# Substitutions in an antibody Fv against a TumE family protein

The target is a toxin-antitoxin system TumE family protein from Pseudomonadota.

Target sequence: MSNATKIFQRRIEFPEGCVLEGIVWLLPTQPVFGSQHLYKYRLYYGCEGRRDIGYDNERGKGDHRHYGERQEPYTFVTPEQLLEDFFTDVTALRTGGKS

Starting Fv, numbered sequentially along each chain: VH: QVQLVQSGAEVKKPGASVKVSCKASGYTFTDRNINWMRQAPGQGLEWMGWIDPDDGSTTYADKFQGRVTFTLDTSISTAYMELSRLRSDDTAVYYCARAFRSSYEKRGYLGIWGQGTLVTVSS VL: DVVMTQSPLSLPVTLGQPASISCRSSQSLTDLFGVSDLHWYLQKPGQSPQLLIYLALFRYSGVPDRFSGSGSGTDFTLKISRVEAEDVGVYYCMQDAELPYTFGQGTKLEIK

All structures and binding effects are computed rather than measured, and may be mistaken.

## Charged contacts and the hydrophobic patch

The first trial is heavy R32V + light D31R. Heavy R32 forms a salt bridge with target E13, and light D31 with target R10. The predicted effect is strongly negative, and the Fv cannot be placed reliably. Removing both bridges while setting a positive charge beside R10 is the likely cause.

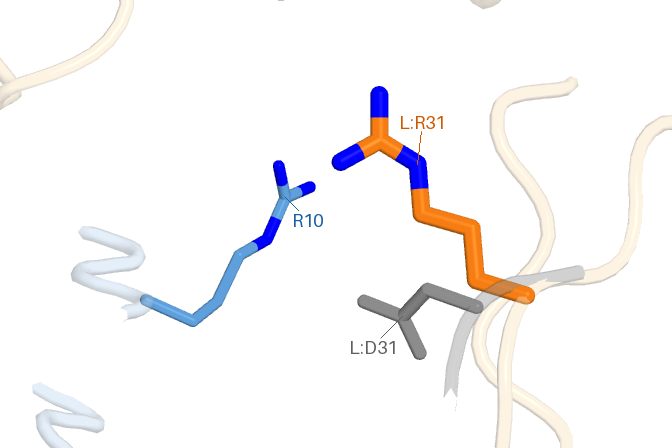
Light D31R near target R10, with the old side chain gray, the new one orange and the target blue. Throughout, dashed lines are the polar contacts of just the one model drawn; the text follows the consensus of the predictions, so the two can differ.

Light F33I+V35E changes nonpolar contacts: F33 lies against target F8, L20, L83, F86 and their neighbors, and V35 against target I12 and F87. The modelled interface deteriorates sharply, leaving no dependable pose. Burying glutamate here is probably costly, although isoleucine may also fit poorly.

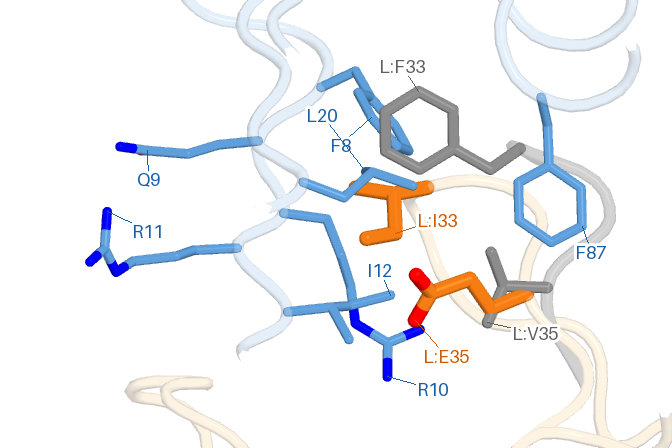
Light F33I+V35E laid onto the earlier pose, with target F8, I12, L20 and F87.

## Around target E13, F14 and P15

In heavy F100V+S102H, the original phenylalanine rests on target P15, while the serine only grazes target R11. The predicted effect is negative. V100 still reaches P15 and H102 makes a backbone hydrogen bond to target E13, but light F33 loses target L43. The new bond may not repay the smaller packing surface.

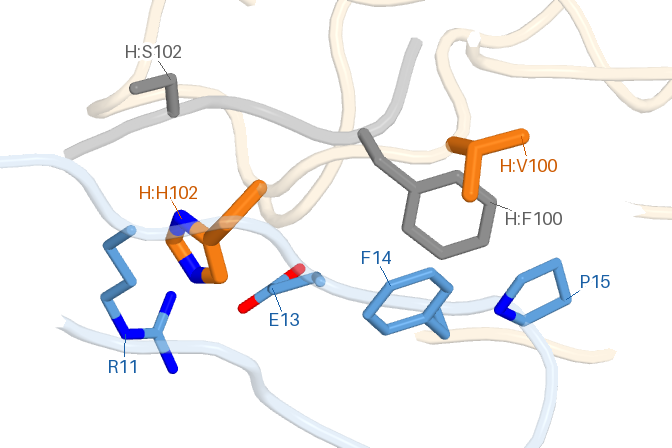
Heavy F100V+S102H with target R11, E13, F14 and P15.

Heavy S102Y + light F58L alters the same serine and a ring that contacts target F14, F87 and R94. The modelled interface deteriorates greatly, and the binding position becomes uncertain. Crowding by tyrosine or reduced coverage by leucine could be responsible.

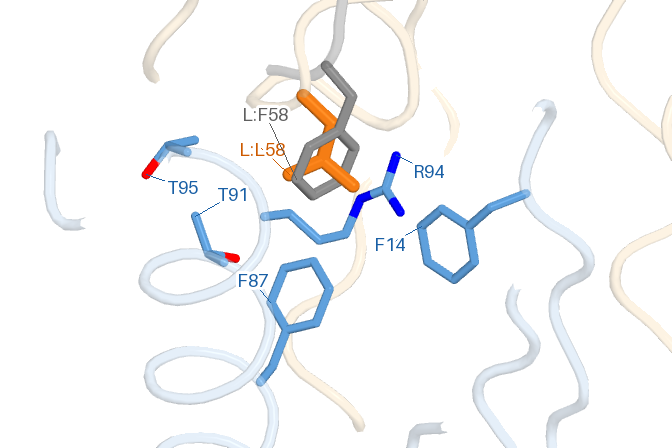
Light F58L with target F14, F87, T91 and R94.

Light Y54W replaces a framework tyrosine that touches target F14 and P15 and hydrogen-bonds to target R94. This single substitution has a strongly negative predicted effect, with no reliable pose. The larger indole probably cannot reproduce the tyrosine's fit or its hydroxyl contact.

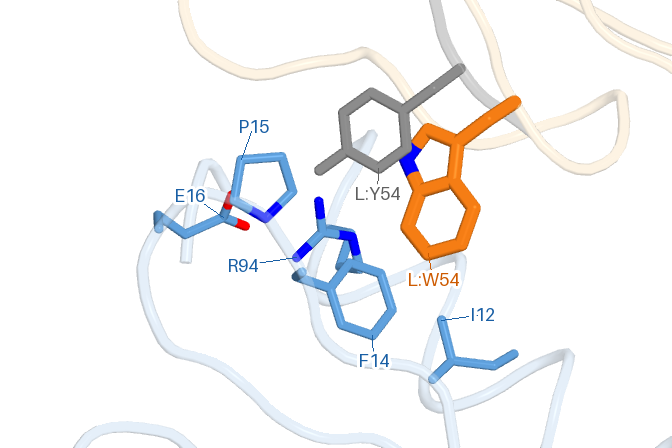
Light Y54W with target F14, P15 and R94.

## Light CDR loops and the target helices

The next trial is light F33Y+L57Y. F33 occupies the hydrophobic patch around target L83 and F86, whereas L57 merely brushes target F87, T91 and T95. The modelled interface deteriorates, and the new contacts cannot be assigned. A hydroxyl may be unwelcome in the patch, but neither substitution is tested alone.

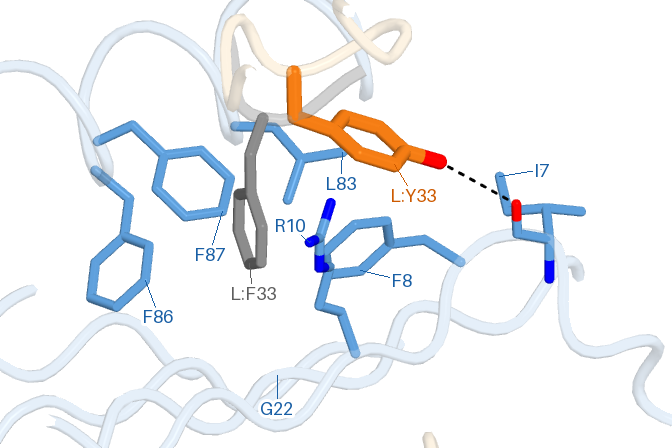
Light F33Y with target F8, L83, F86 and F87.

## Heavy CDR3 and the adjoining light chain

Heavy F100Y adds a hydroxyl to the ring resting on target P15. The predicted effect is strongly positive, and this variant replaces the start as the best design so far. Y100 contacts target E13 as well as P15, heavy R101 gains a backbone hydrogen bond to E13, and light F33 exchanges target G22 for F87. Heavy R107 also no longer sits near the like charge of target R10. Tyrosine appears to preserve ring packing while settling the loop against a partly polar strand.

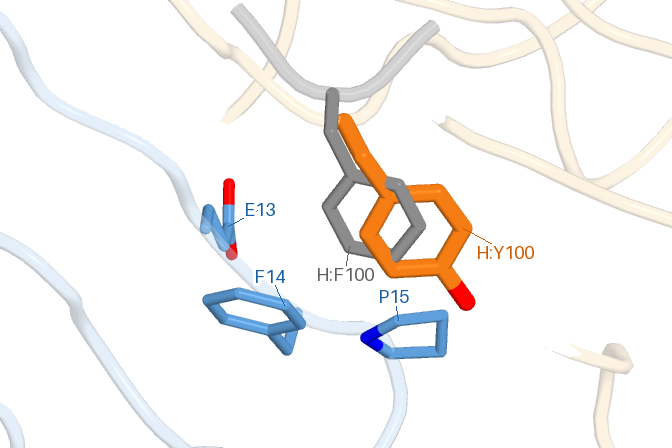
Heavy F100Y with target E13, F14 and P15.

With heavy Y100 carried forward, the next trial is heavy R101H + light Y54R. R101 bonds through its backbone to target E13 and lies near the like-charged target R11; Y54 contacts target F14, P15 and R94. The modelled interface deteriorates severely, with no trustworthy placement. Losing the tyrosine ring and putting arginine beside R94 could explain this, though histidine may contribute.

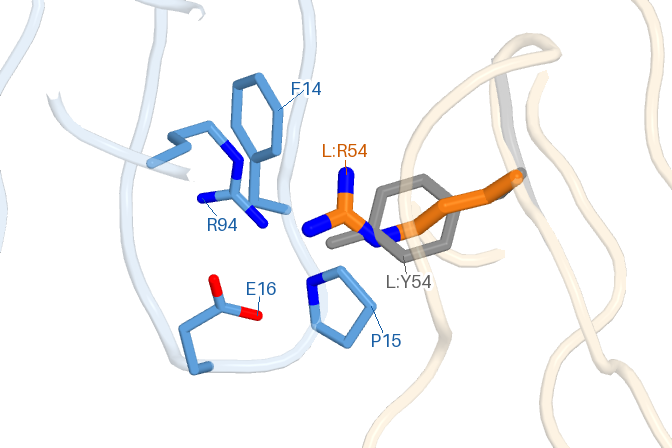
Light Y54R laid onto the earlier pose, with target F14, P15, E16 and R94.

Light F33H+Y54F changes the ring beside target F8 and L83 and the tyrosine bonded to target R94. The predicted effect is very negative, and the pose is unresolved. Histidine is probably too polar for the patch, and phenylalanine lacks the bonding hydroxyl; their shares cannot be separated.

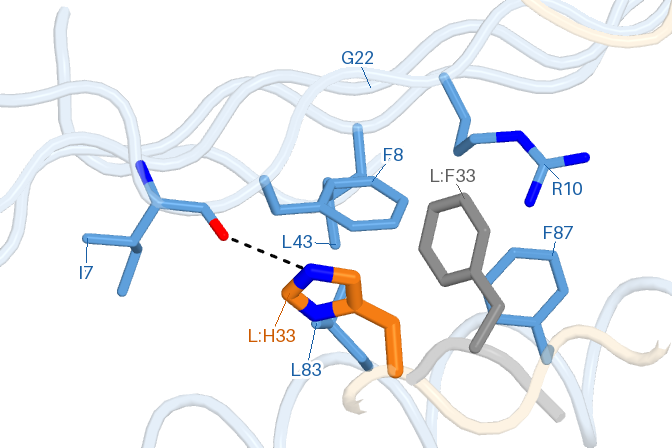
Light F33H with target F8, L43, L83 and F87.

Heavy Y100R exchanges the ring lying against target E13 and P15 for a flexible, positive side chain. The modelled interface deteriorates markedly. R100 keeps P15 and hydrogen-bonds to the backbone of target F14, but the backbone bonds from heavy R101 and S102 to target E13 and R10 disappear. Heavy R107 again approaches R10. The ring therefore seems to help align the loop.

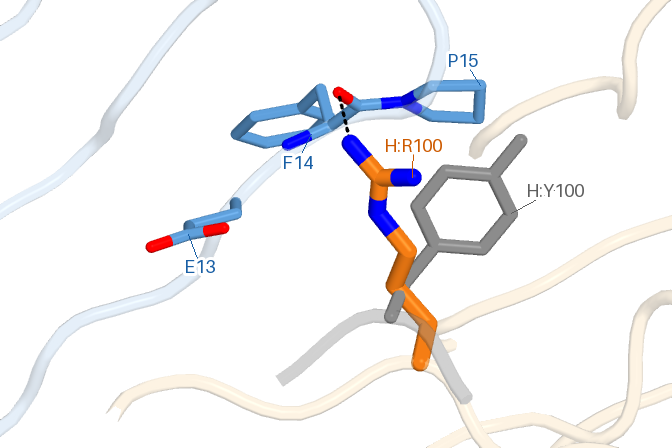
Heavy Y100R with target E13, F14 and P15.

Heavy Y109E replaces a tyrosine that touches target P15 and hydrogen-bonds to the backbone of target E13. A large negative effect is predicted. E109 scarcely reaches either residue, and heavy R101 and S102 lose their backbone bonds as R101 shifts toward target R10 and I12. Glutamate is likely too short and may be repelled by E13.

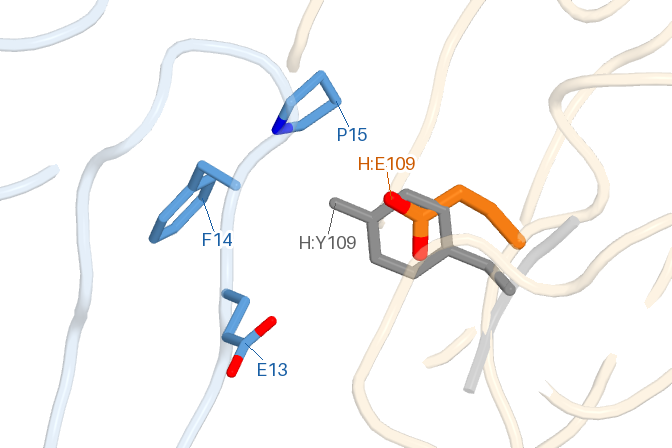
Heavy Y109E with target E13, F14 and P15.

Heavy R101K+S102T alters residues whose backbones bond to target E13 and R10, respectively, with the arginine also close to target R11. The modelled interface improves, and both substitutions are carried forward. The backbone bonds persist, K101 lies against E13, and the like-charge contact with R11 is gone. Heavy Y100 gains target F14, light L55 moves from target I12 to F14, and heavy Y109 loses target P15. Reduced repulsion may help, as may threonine's restriction of the loop.

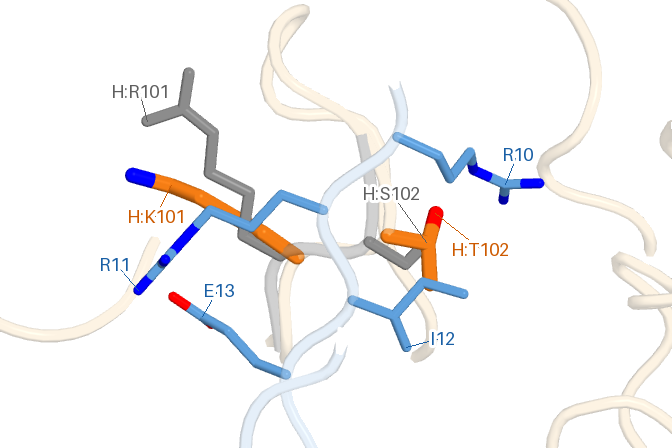
Heavy R101K+S102T with target R10, R11, I12 and E13.

Heavy Y100E substitutes the ring that now spans target E13, F14 and P15. Its predicted effect is strongly negative. E100 makes no lasting target contact, and heavy K101 loses a backbone bond to E13. Lost packing and repulsion between the glutamates are plausible causes.

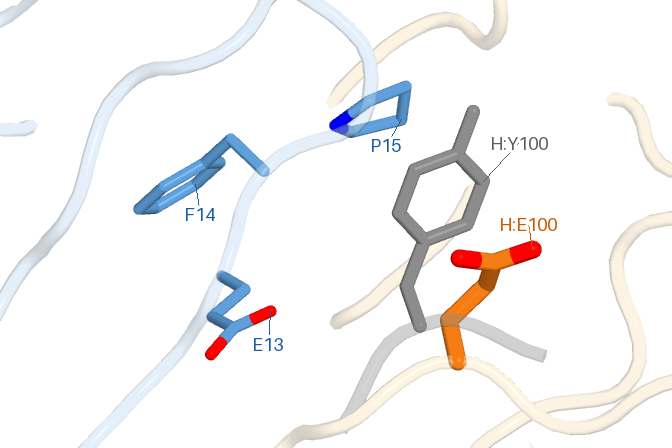
Heavy Y100E with target E13, F14 and P15.

## Light CDR1 in the hydrophobic patch

Light F33M replaces the ring contacting target F8, R10, L20, L43, L83, F86 and F87. The predicted effect is positive, making this the best design so far. M33 gives up R10 and L43 but retains the rest, while light V35 gains target R10 and light L55 regains target I12. Flexible, nonpolar methionine may fill the patch while letting its neighbors settle closer.

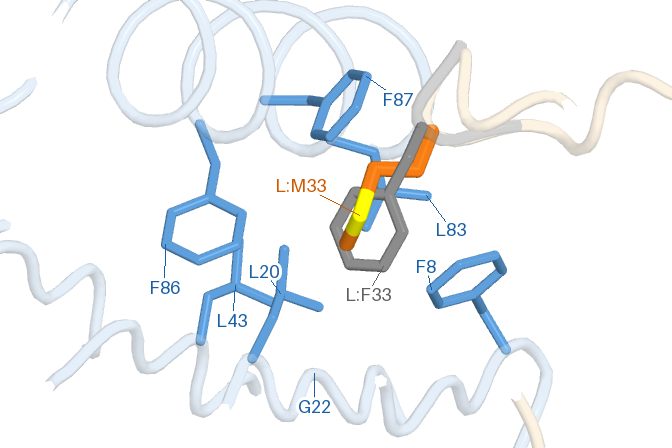
Light F33M with target F8, L20, L83, F86 and F87.

## The strand face near target Q9 and peripheral positions

In heavy Y104H + light R59I, the tyrosine lies along target Q9, R10 and R11 and hydrogen-bonds to target E21; the arginine has no persistent target contact. The modelled interface is essentially unchanged in quality, and neither substitution is kept. H104 covers the same strand and bonds to Q9 instead of E21, which may be an even exchange. Light I59 remains out of contact.

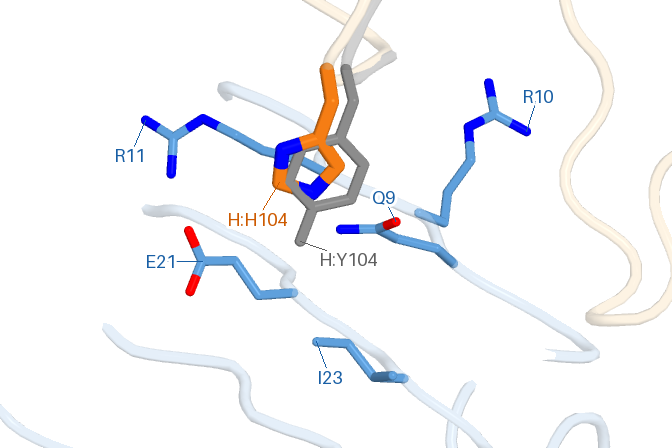
Heavy Y104H with target Q9, R10, R11 and E21.

Heavy Y104L + light Y54V replaces that same tyrosine and the one contacting target F14, P15 and R94. The modelled interface deteriorates substantially. L104 reaches only target Q9 and V54 only target I12, while light D31 and V35 lose their packing against target F8 and R10. Given the outcome of light Y54W, position 54 is the likelier source of the loss.

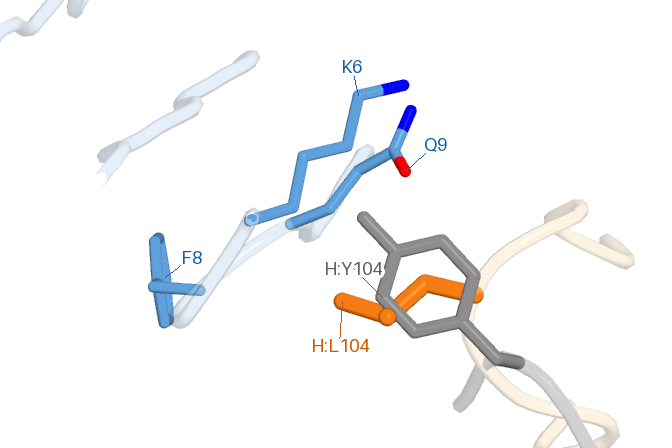
Heavy Y104L with target K6, F8 and Q9, the old binder laid onto the new pose.

Heavy A99Q enlarges a residue that has no steady contact with the target. The predicted effect is neutral, and alanine stays. Glutamine does not engage the target either, which probably explains the indifference.

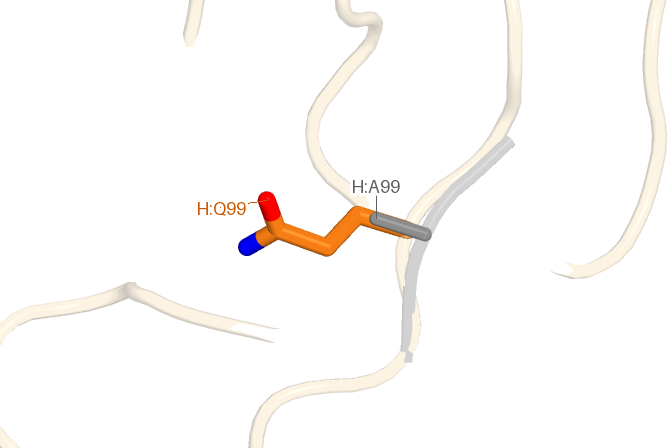
Heavy A99Q, with no target residue close enough to be drawn.

Heavy Y104D puts a short acid in place of the ring contacting target Q9, R10, R11 and E21. The modelled interface neither improves nor deteriorates appreciably, so tyrosine remains. D104 hydrogen-bonds to Q9 and light M33 gains R10, while light D31 and V35 lose packing against target F8 and R10. The ring appears dispensable despite its broad contact.

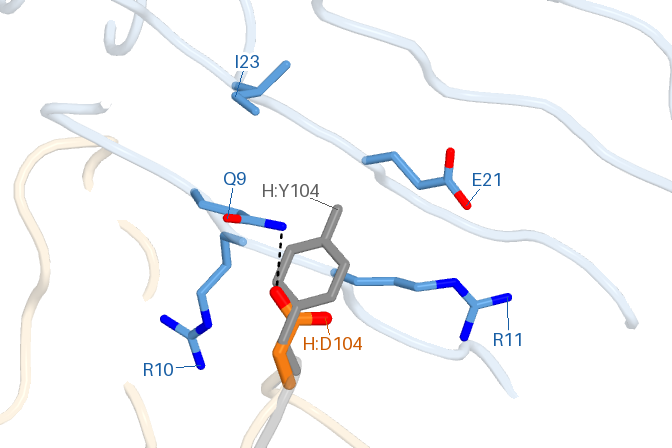
Heavy Y104D with target Q9, R10, R11 and E21.

## The whole interface

The best design overall carries heavy F100Y+R101K+S102T and light F33M. Its interface is confidently modelled and improves greatly on the start.

Final sequence: VH: QVQLVQSGAEVKKPGASVKVSCKASGYTFTDRNINWMRQAPGQGLEWMGWIDPDDGSTTYADKFQGRVTFTLDTSISTAYMELSRLRSDDTAVYYCARAYKTSYEKRGYLGIWGQGTLVTVSS VL: DVVMTQSPLSLPVTLGQPASISCRSSQSLTDLMGVSDLHWYLQKPGQSPQLLIYLALFRYSGVPDRFSGSGSGTDFTLKISRVEAEDVGVYYCMQDAELPYTFGQGTKLEIK

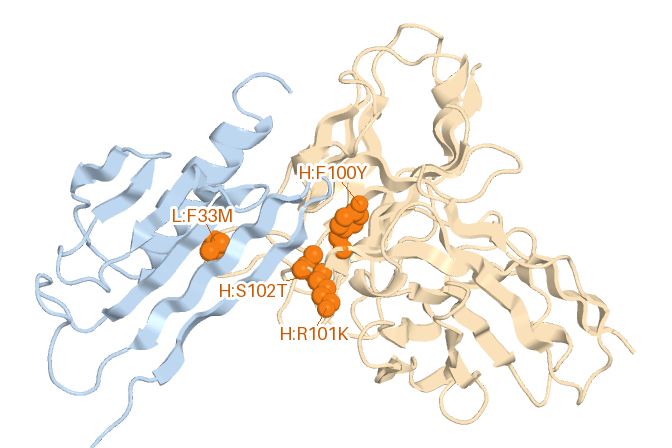
The final complex, with the target pale blue, the binder pale orange and side chains differing from the start as orange spheres.

The predictions favor a heavy CDR3 whose backbone, at positions 101 to 103, hydrogen-bonds along target R10 to E13. Heavy K101 and T102 are favored as a pair, flanked by tyrosines at heavy 100 and 109. Charged replacements at heavy 100 and glutamate at heavy 109 are best avoided. Heavy 104 tolerates histidine or aspartate, and heavy 99 tolerates glutamine.

On the light chain, the predictions favor methionine at 33 for the target's hydrophobic patch, with nonpolar V35 beside it and aromatic Y54 and F58 against target F14 and R94. They also favor retaining the salt bridges from heavy R32 to target E13 and from light D31 to target R10, which the untested light D37 also engages. Every variant replacing light Y54, making light 33 or 35 more polar, or breaking those bridges fares worse in the models, although most of that evidence comes from paired substitutions.